Nanobody changes against a DUF465 domain-containing protein

Target, a DUF465 domain-containing protein: MKKIDFLDRMYQEYNQLDDRIIKLEKALKTKPLDRREKELLINQKEHMKAYREVLNQRINYTKQKYSDL

Starting nanobody, numbered sequentially along the chain: EVQLQASGGGLVQAGGSLRLSCAASGRTDLITPIAWFRQAPGKEREFVTAILLIDGSTSYTDSVKGRFTISRDNAKNTVYLEMNSLKPEDTAVYYCATPRKLYSYIVVDESEYDYWGQGTQVTVSS

Folding the sequences together gives this model.
Amino acid sequence: MKKIDFLDRMYQEYNQLDDRIIKLEKALKTKPLDRREKELLINQKEHMKAYREVLNQRINYTKQKYSDL
Amino acid sequence: EVQLQASGGGLVQAGGSLRLSCAASGRTDLITPIAWFRQAPGKEREFVTAILLIDGSTSYTDSVKGRFTISRDNAKNTVYLEMNSLKPEDTAVYYCATPRKLYSYIVVDESEYDYWGQGTQVTVSS
């Protein structure tokens, strides 16, 4: 079960990252952050979202690649 | 970030057929599973059928087996529910739904589904 195990691990990674992004967004709305802390966390969030986008693309490519075989 | 739109409901006589569509937008290439639920008047919403995007496998509740068929068109990001041999007890509002989490198996518990389409009314007259 090589193909499904690999996709399942990518799904787990995506779900964990998505949860961390949700928690970070909540912190940005609810915590009393100074201007610099807020700027750094916003930048961190942007990088996490970019990683999530690349994971999305890798998942789709993996699904397409194995469906063509 | 995922929007679902169910359509295709209507009024049909018993024994008739309908085809429902669930069009997905947003991050649709990550949606697994996509499920249909239904809610009859005065009843709890119940699982009807689902399809997994990872391998195309399907599951059906017992009362619809052999009569309903779920399918998908990845190019159109659309899931279809072909309903044949309709009975008055199939009368309900039908909803399509998908979880936020990615699953490699079909989930039947409605509490795991986060994104819901607007319902489409199916009425089967006797």
């Amino acid at each position: 079960m090589k193909k499904i195990d690999f996709l399942d691990r990518m799904y787990q990674e995506y779900n964990q990252l998505d949860d961390r992004i949700i928690k970070l967004e909540k912190a940005l709305k609810t915590k009393p952050l100074d201007r610099r802390e807020k700027e750094l966390l916003i930048n961190q969030k942007e990088h996490m979202k970019a990683y999530r986008e690349v994971l999305n693309q890798r998942i789709n490519y993996t699904k397409q690649k194995y469906s063509d075989l | 970030e995922v929007q679902l739109q169910a359509s295709g409901g209507g009024l049909v006589q018993a024994g008739g057929s309908l085809r429902l569509s669930c069009a997905a937008s947003g991050r649709t290439d990550l949606i697994t599973p996509i499920a249909w639920f239904r809610q009859a008047p005065g009843k709890e919403r119940e699982f009807v059928t689902a399809i997994l995007l990872i391998d195309g496998s399907t599951s059906y509740t017992d009362s619809v087996k052999g009569r309903f068929t779920i399918s998908r068109d990845n190019a159109k990001n659309t899931v279809y529910l072909e309903m044949n041999s309709l009975k008055p007890e199939d009368t309900a509002v039908y909803y399509c739904a998908t979880p936020r989490k990615l699953y490699s198996y079909i989930v039947v518990d409605e509490s795991e589904y986060d994104y819901w389409g607007q319902g489409t009314q199916v009425t089967v007259s006797s």

Every structure and outcome here is a computed prediction, and none rests on a binding measurement.

Mutant 1. Y103F leaves predicted binding about the same. The binder's Tyr103, in CDR3, only grazes target Tyr11, and phenylalanine does likewise, so the hydroxyl seems to add little. The starting sequence remains the working design.

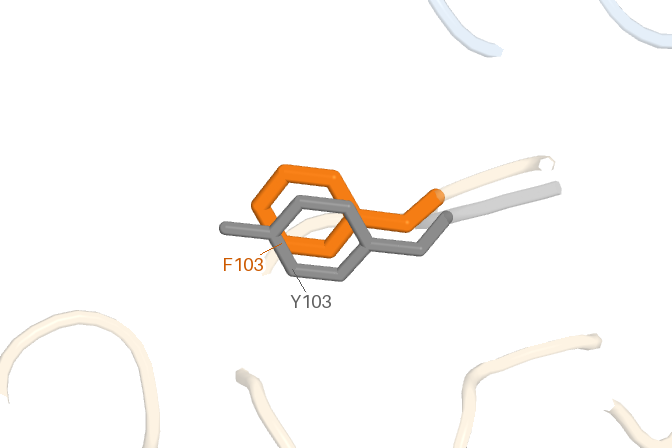
Y103F, with no target residue near enough to draw; close-ups show old side chains in gray, new ones in orange and target residues in blue. Here and below, any dashes link polar atoms that lie close in one sampled model; the text follows the consensus of the predictions, so the two can differ.

Mutant 2. With D29N, L30V and R100A, the modelled interaction gets weaker. In the binder's CDR1, Asp29 hydrogen-bonds to target Asn60 and Leu30 rests against target Tyr14 and Asn56, while Arg100 in CDR3 forms a salt bridge with target Asp18. The changes remove both charges and shorten the leucine. The mutant cannot be placed reliably on the target, and no single change can be blamed.

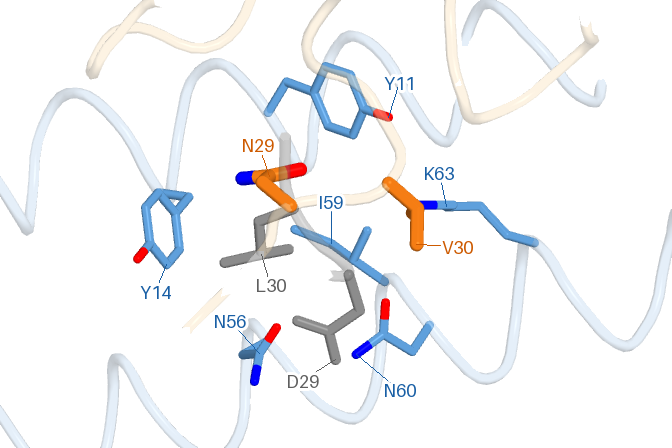
D29N and L30V overlaid on the earlier pose, near target Tyr14, Asn56, Asn60 and Lys63.

Mutant 3. L30F, T32D and Y103N together come out behind in the prediction. Binder position 30 gains bulk beside target Tyr14, while Thr32 and Tyr103, which both skim target Tyr11, become aspartate and asparagine. Such polar groups may suit an aromatic neighbour poorly, but without a trustworthy pose that is a guess.

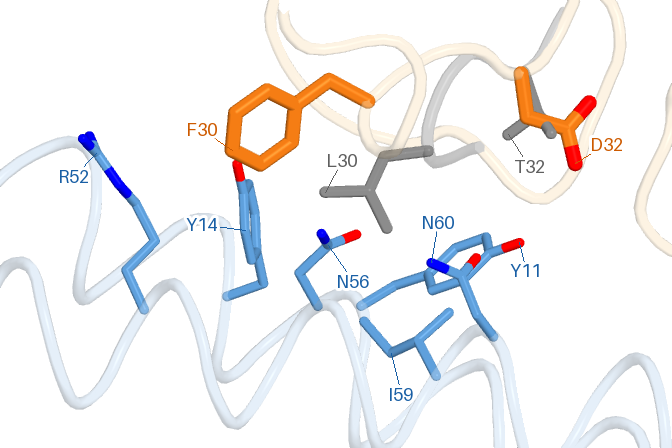
L30F and T32D overlaid on the earlier pose, near target Tyr11, Tyr14 and Asn56.

Mutant 4. The combination of L30G, I54L and Y103G is expected to reduce affinity. The binder's Ile54, in CDR2, lies against target Leu7 and Tyr11, and leucine keeps its hydrophobic character. The glycines strip away side chains and may loosen their loops. No dependable pose emerges to separate these effects.

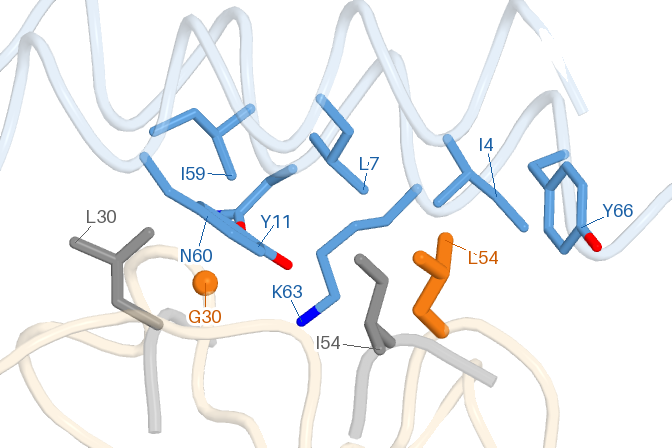
I54L and L30G, with target Leu7, Tyr11, Ile59 and Lys63.

Mutant 5. T32S makes no real difference to the prediction. The binder's Thr32 just brushes target Tyr11, and serine, a methyl group smaller, has no lasting contact. That light touch appears dispensable here, and the working design stays as it is.

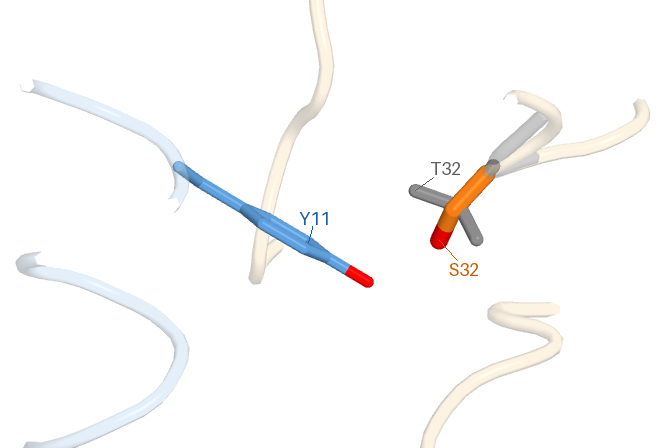
T32S beside target Tyr11.

Mutant 6. Carrying R27S, L30V and R100K, this mutant is predicted to bind more weakly. The binder's Arg27, in CDR1, hydrogen-bonds to target Tyr14, which serine is probably too short to reach. Valine offers the same tyrosine less surface than leucine, and lysine keeps the charge facing target Asp18 but lacks arginine's forked head. The pose is too uncertain to say which matters.

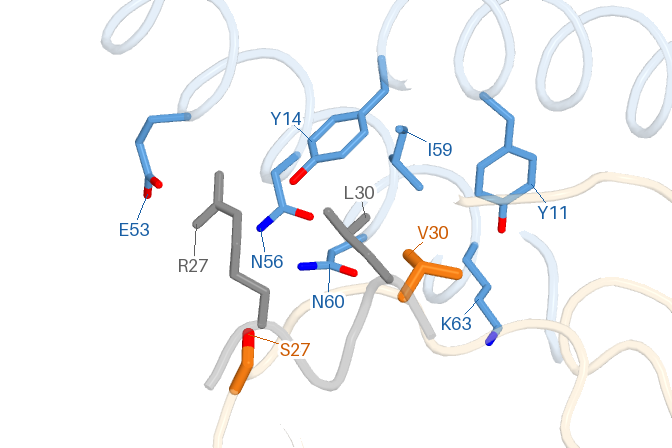
L30V and R27S, with target Tyr14, Glu53, Asn56 and Asn60.

Mutant 7. L102W is expected to hurt. The binder's Leu102, in CDR3, nestles against target Tyr11 and Tyr14 while its backbone hydrogen-bonds to target Asn15. Tryptophan yields no convincing pose. Since this is the only change, a reasonable inference is that the indole is too large or poorly shaped for the spot.

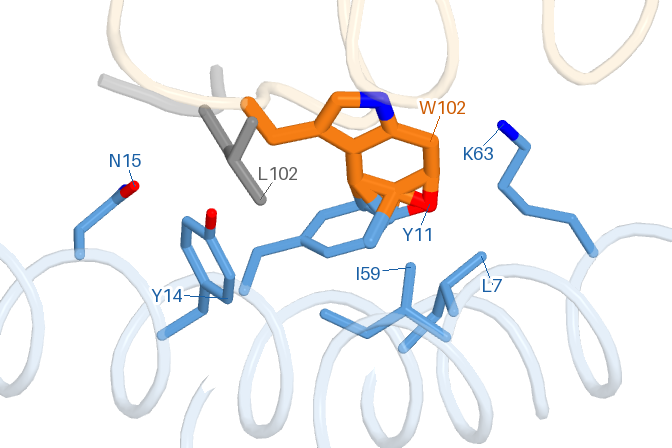
L102W among target Tyr11, Tyr14, Asn15 and Ile59.

Mutant 8. L30V, L102F and Y103W give a weaker modelled interaction. Both binder leucines that touch target Tyr14 are replaced, and position 103 grows beside target Tyr11. Again the placement is unreliable. Trouble with a ring at 102 would agree with mutant 7, but the other changes could also be responsible.

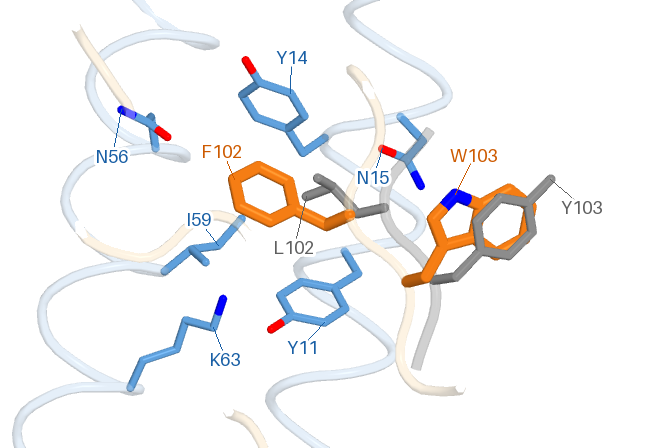
L102F and Y103W, with target Tyr11, Tyr14 and Asn15.

Mutant 9. R27S alone comes out about level in the prediction. Serine makes no stable contact, so the binder gives up its hydrogen bond from this position to target Tyr14, but also sheds a positive charge near target Arg52. The two effects may cancel, or both may be small. The change is not kept, and it seems insufficient on its own to explain mutant 6.

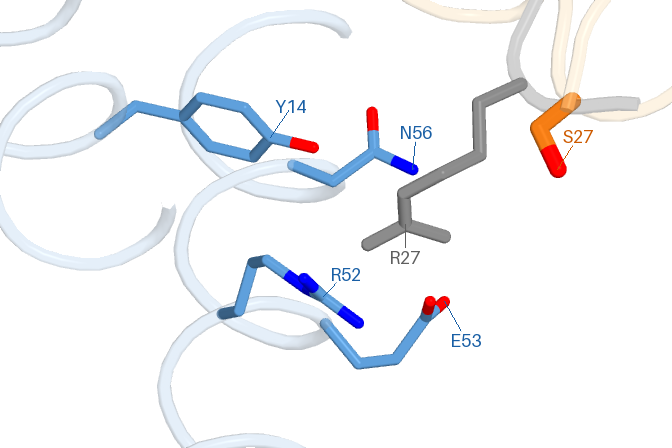
R27S, with target Tyr14, Arg52, Glu53 and Asn56.

Mutant 10. With L30F alone, expected affinity is essentially unchanged. The binder's phenylalanine still leans on target Tyr14, though it loses leucine's contact with target Asn56. A larger hydrophobic residue thus seems tolerated, which points toward the other changes, or the combination, in mutant 3. The working design retains leucine.

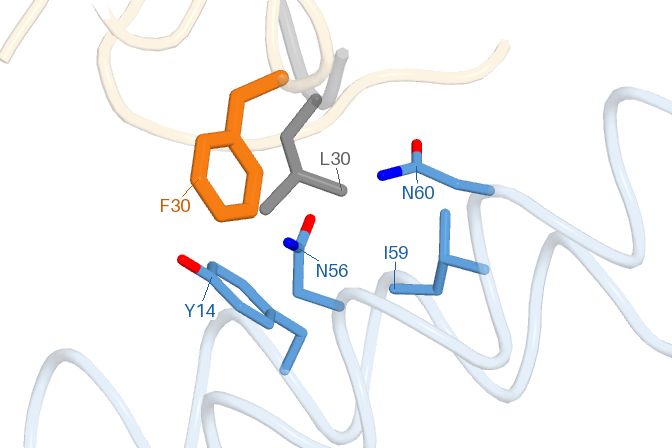
L30F, with target Tyr14, Asn56, Ile59 and Asn60.

Mutant 11. R27K is predicted to bind far more tightly. The binder's Lys27 has no persistent target contact, so the hydrogen bond to target Tyr14 and the close approach to target Arg52 both go. Elsewhere, binder Ser104, which hydrogen-bonds to target Asp8, now also presses against target Tyr11. Relief of repulsion cannot be the whole story, because serine at 27 removes the charge altogether without benefit. The loops may settle differently, but the contacts do not explain so large a gain. This becomes the working design.

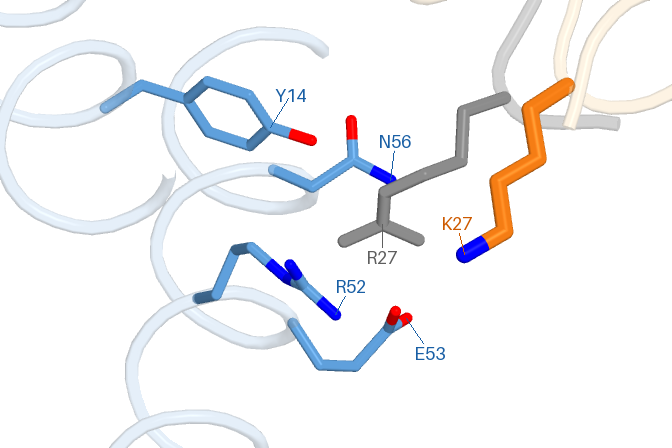
R27K, with target Tyr14, Arg52, Glu53 and Asn56.

Mutant 12. E112D comes out behind the new working design in the prediction. Neither glutamate nor the shorter aspartate at this binder CDR3 position holds a target contact. An effect on loop shape is possible, but the interface offers no explanation.

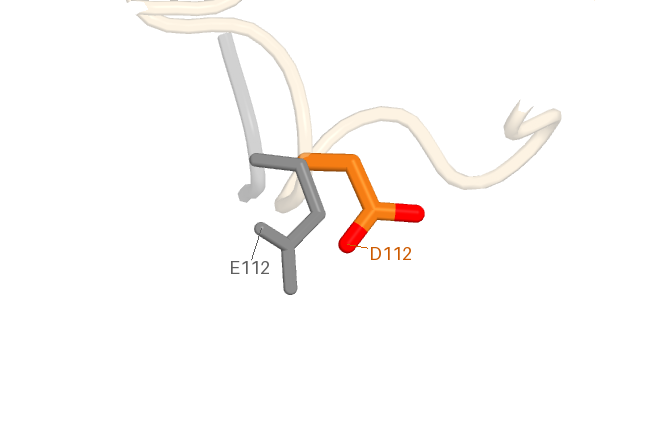
E112D, with no target residue close enough to show.

Mutant 13. For S57A, predicted binding is weaker. The binder's Ser57, in CDR2, does not engage the target steadily, and neither does alanine. The lost hydroxyl might support the loop internally, though the target contacts say nothing about the cause.

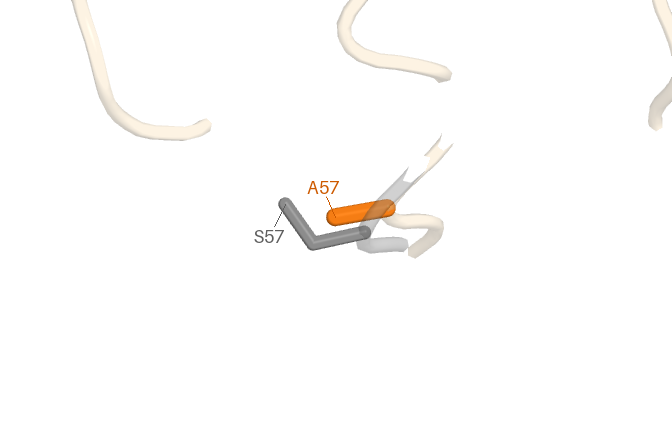
S57A, with no target residue within drawing range.

Mutant 14. With P33S, I54L and V108T, the modelled interaction gets stronger. In the working design, binder Ile54 now lies against target Lys63 instead of Leu7 and Tyr11, and leucine keeps that contact, plausibly along the lysine's hydrocarbon stem. Binder positions 33 in CDR1 and 108 in CDR3 make no steady contact before or after. Freeing the backbone from proline or adding hydroxyls could help indirectly, but the contacts leave the gain unexplained and no one change can take credit. All three join R27K in the working design.

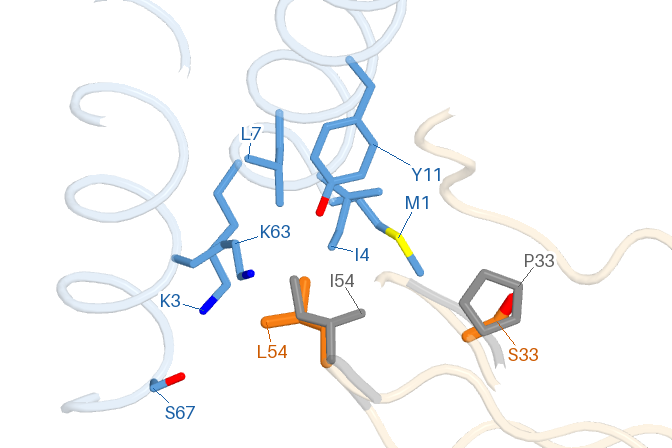
I54L and P33S, with target Ile4, Leu7, Tyr11 and Lys63.

Mutant 15. D29E is expected to reduce affinity. The binder's Asp29 now hydrogen-bonds to both Asn56 and Asn60 of the target. Glutamate still touches Asn60 and keeps the backbone hydrogen bond to target Lys63, but loses the bonds to the asparagines. With the charge unchanged, the likely problem is that the extra methylene misplaces the carboxylate.

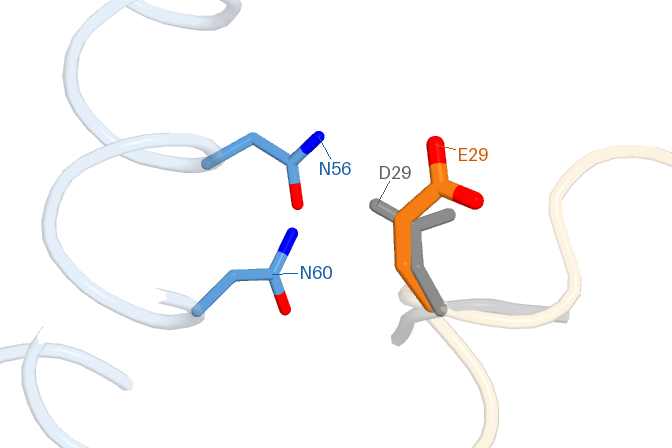
D29E beside target Asn56 and Asn60.

Mutant 16. R100K, K101Y and S104G are predicted to bind more weakly as a set. The binder's Arg100 pairs with target Asp18 and lies against target Ile22, whereas lysine loses the salt bridge and only grazes target Asp19 and Ile22. Glycine at 104 gives up the hydrogen bond to target Asp8 and most of the contact with Tyr11. Tyrosine at 101 keeps lysine's contact with target Asn15 and adds packing and a hydrogen bond to Asp19. The losses seem to outweigh that addition, though none is tested separately.

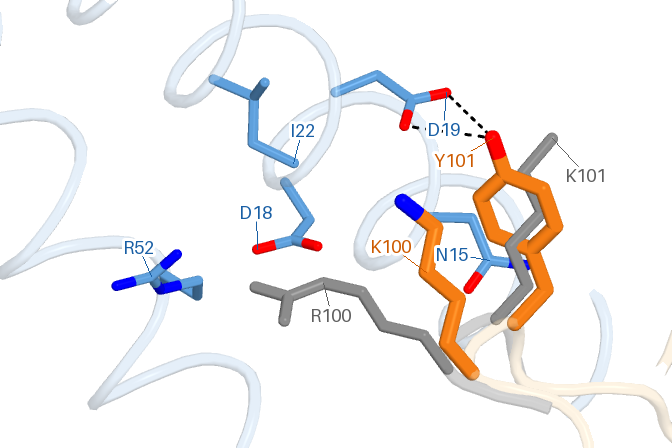
R100K and K101Y, with target Asn15, Asp18, Asp19 and Ile22.

Mutant 17. K101W falls far behind in the prediction. Lysine and tryptophan at this binder position both rest on target Asn15, so the contacts do not account for the drop. A flexible, positive side chain may suit the neighbourhood of target Asp18 and Asp19 better than a neutral ring, which would also be consistent with mutant 16.

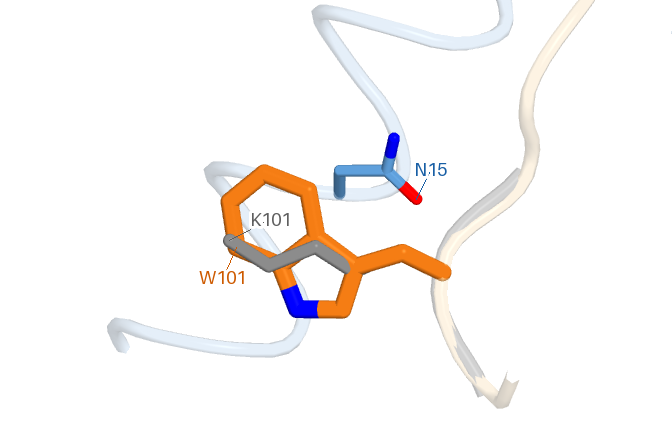
K101W beside target Asn15.

Mutant 18. L102V makes the modelled interaction much weaker. The binder's valine preserves the contacts with target Tyr11 and Tyr14 and the backbone bond to Asn15, yet binder Asp29 no longer packs against target Asn60. A shorter, beta-branched side chain may fill the space less well and shift the binder. With tryptophan also unfavourable, this site appears to select for size and shape as well as hydrophobicity.

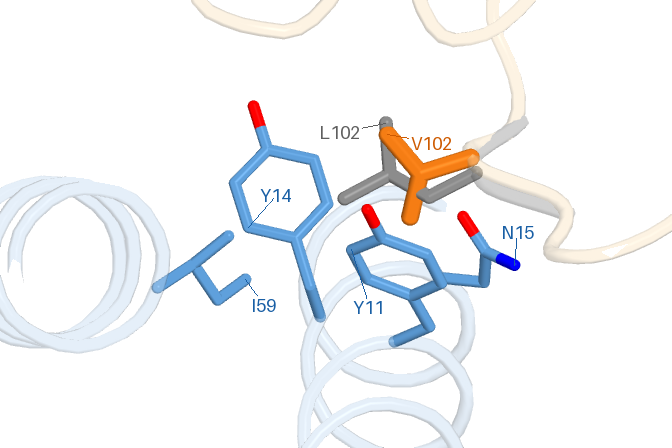
L102V among target Tyr11, Tyr14, Asn15 and Ile59.

Mutant 19. T32E, R100D and L102R together are expected to hurt badly. Binder Thr32, which by now packs against target Tyr11, becomes charged, as does the leucine beside target Tyr11 and Tyr14. Aspartate at 100 would face target Asp18 with a like charge in place of a salt bridge. Each is a plausible liability, but there is no credible pose and their shares are unknown.

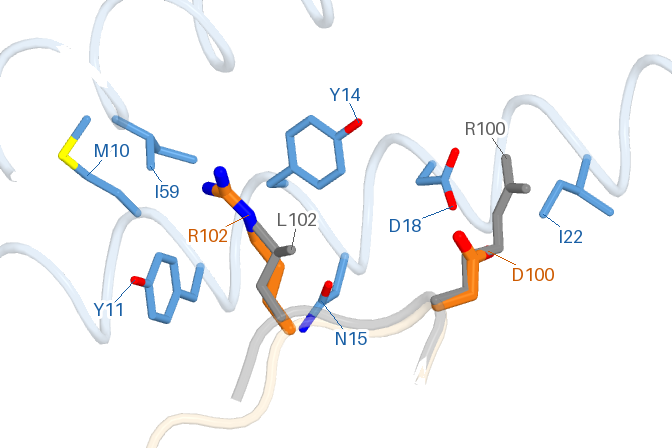
L102R and R100D overlaid on the earlier pose, near target Tyr11, Tyr14, Asp18 and Ile22.

The best design overall is mutant 14, carrying R27K, P33S, I54L and V108T. It is predicted to bind far more tightly than the starting nanobody, with moderate confidence in the modelled interface.

Final sequence: EVQLQASGGGLVQAGGSLRLSCAASGKTDLITSIAWFRQAPGKEREFVTAILLLDGSTSYTDSVKGRFTISRDNAKNTVYLEMNSLKPEDTAVYYCATPRKLYSYIVTDESEYDYWGQGTQVTVSS

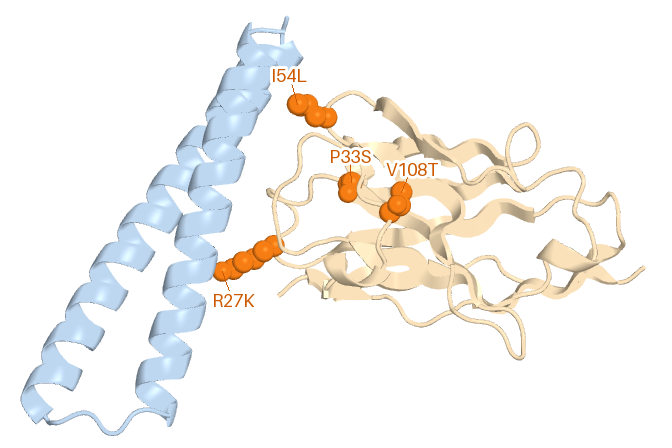
The final complex, with the target in pale blue, the binder in pale orange and side chains that differ from the start as orange spheres.

On this helical face, the predictions favor hydrophobic cover for target Tyr11 and Tyr14, with polar contacts around it. Binder position 102 does best as leucine, with its backbone bonded to target Asn15. Binder Leu30 covers target Tyr14, Asn56 and Ile59, and phenylalanine is tolerated there in the starting design. Binder Thr32 adds packing on target Tyr11, and Leu54 on target Lys63.

Among the binder's polar residues, the predictions favor a short aspartate at 29 for target Asn56 and Asn60, and lysine at 101 beside target Asn15. They also support keeping Arg100 for target Asp18 and Ile22, despite nearby Arg52, and Ser104 for target Asp8 and Tyr11, although those two are only ever changed in combinations. Lysine is preferred at binder position 27 even without a steady contact.

The predictions argue against tryptophan at binder position 101 or 102, valine at 102, glutamate at 29 and, less certainly, new charges against the target's tyrosines or an acid facing its Asp18. They also favor leaving binder Ser57 and Glu112 alone, since even conservative changes away from the interface can weaken modelled binding.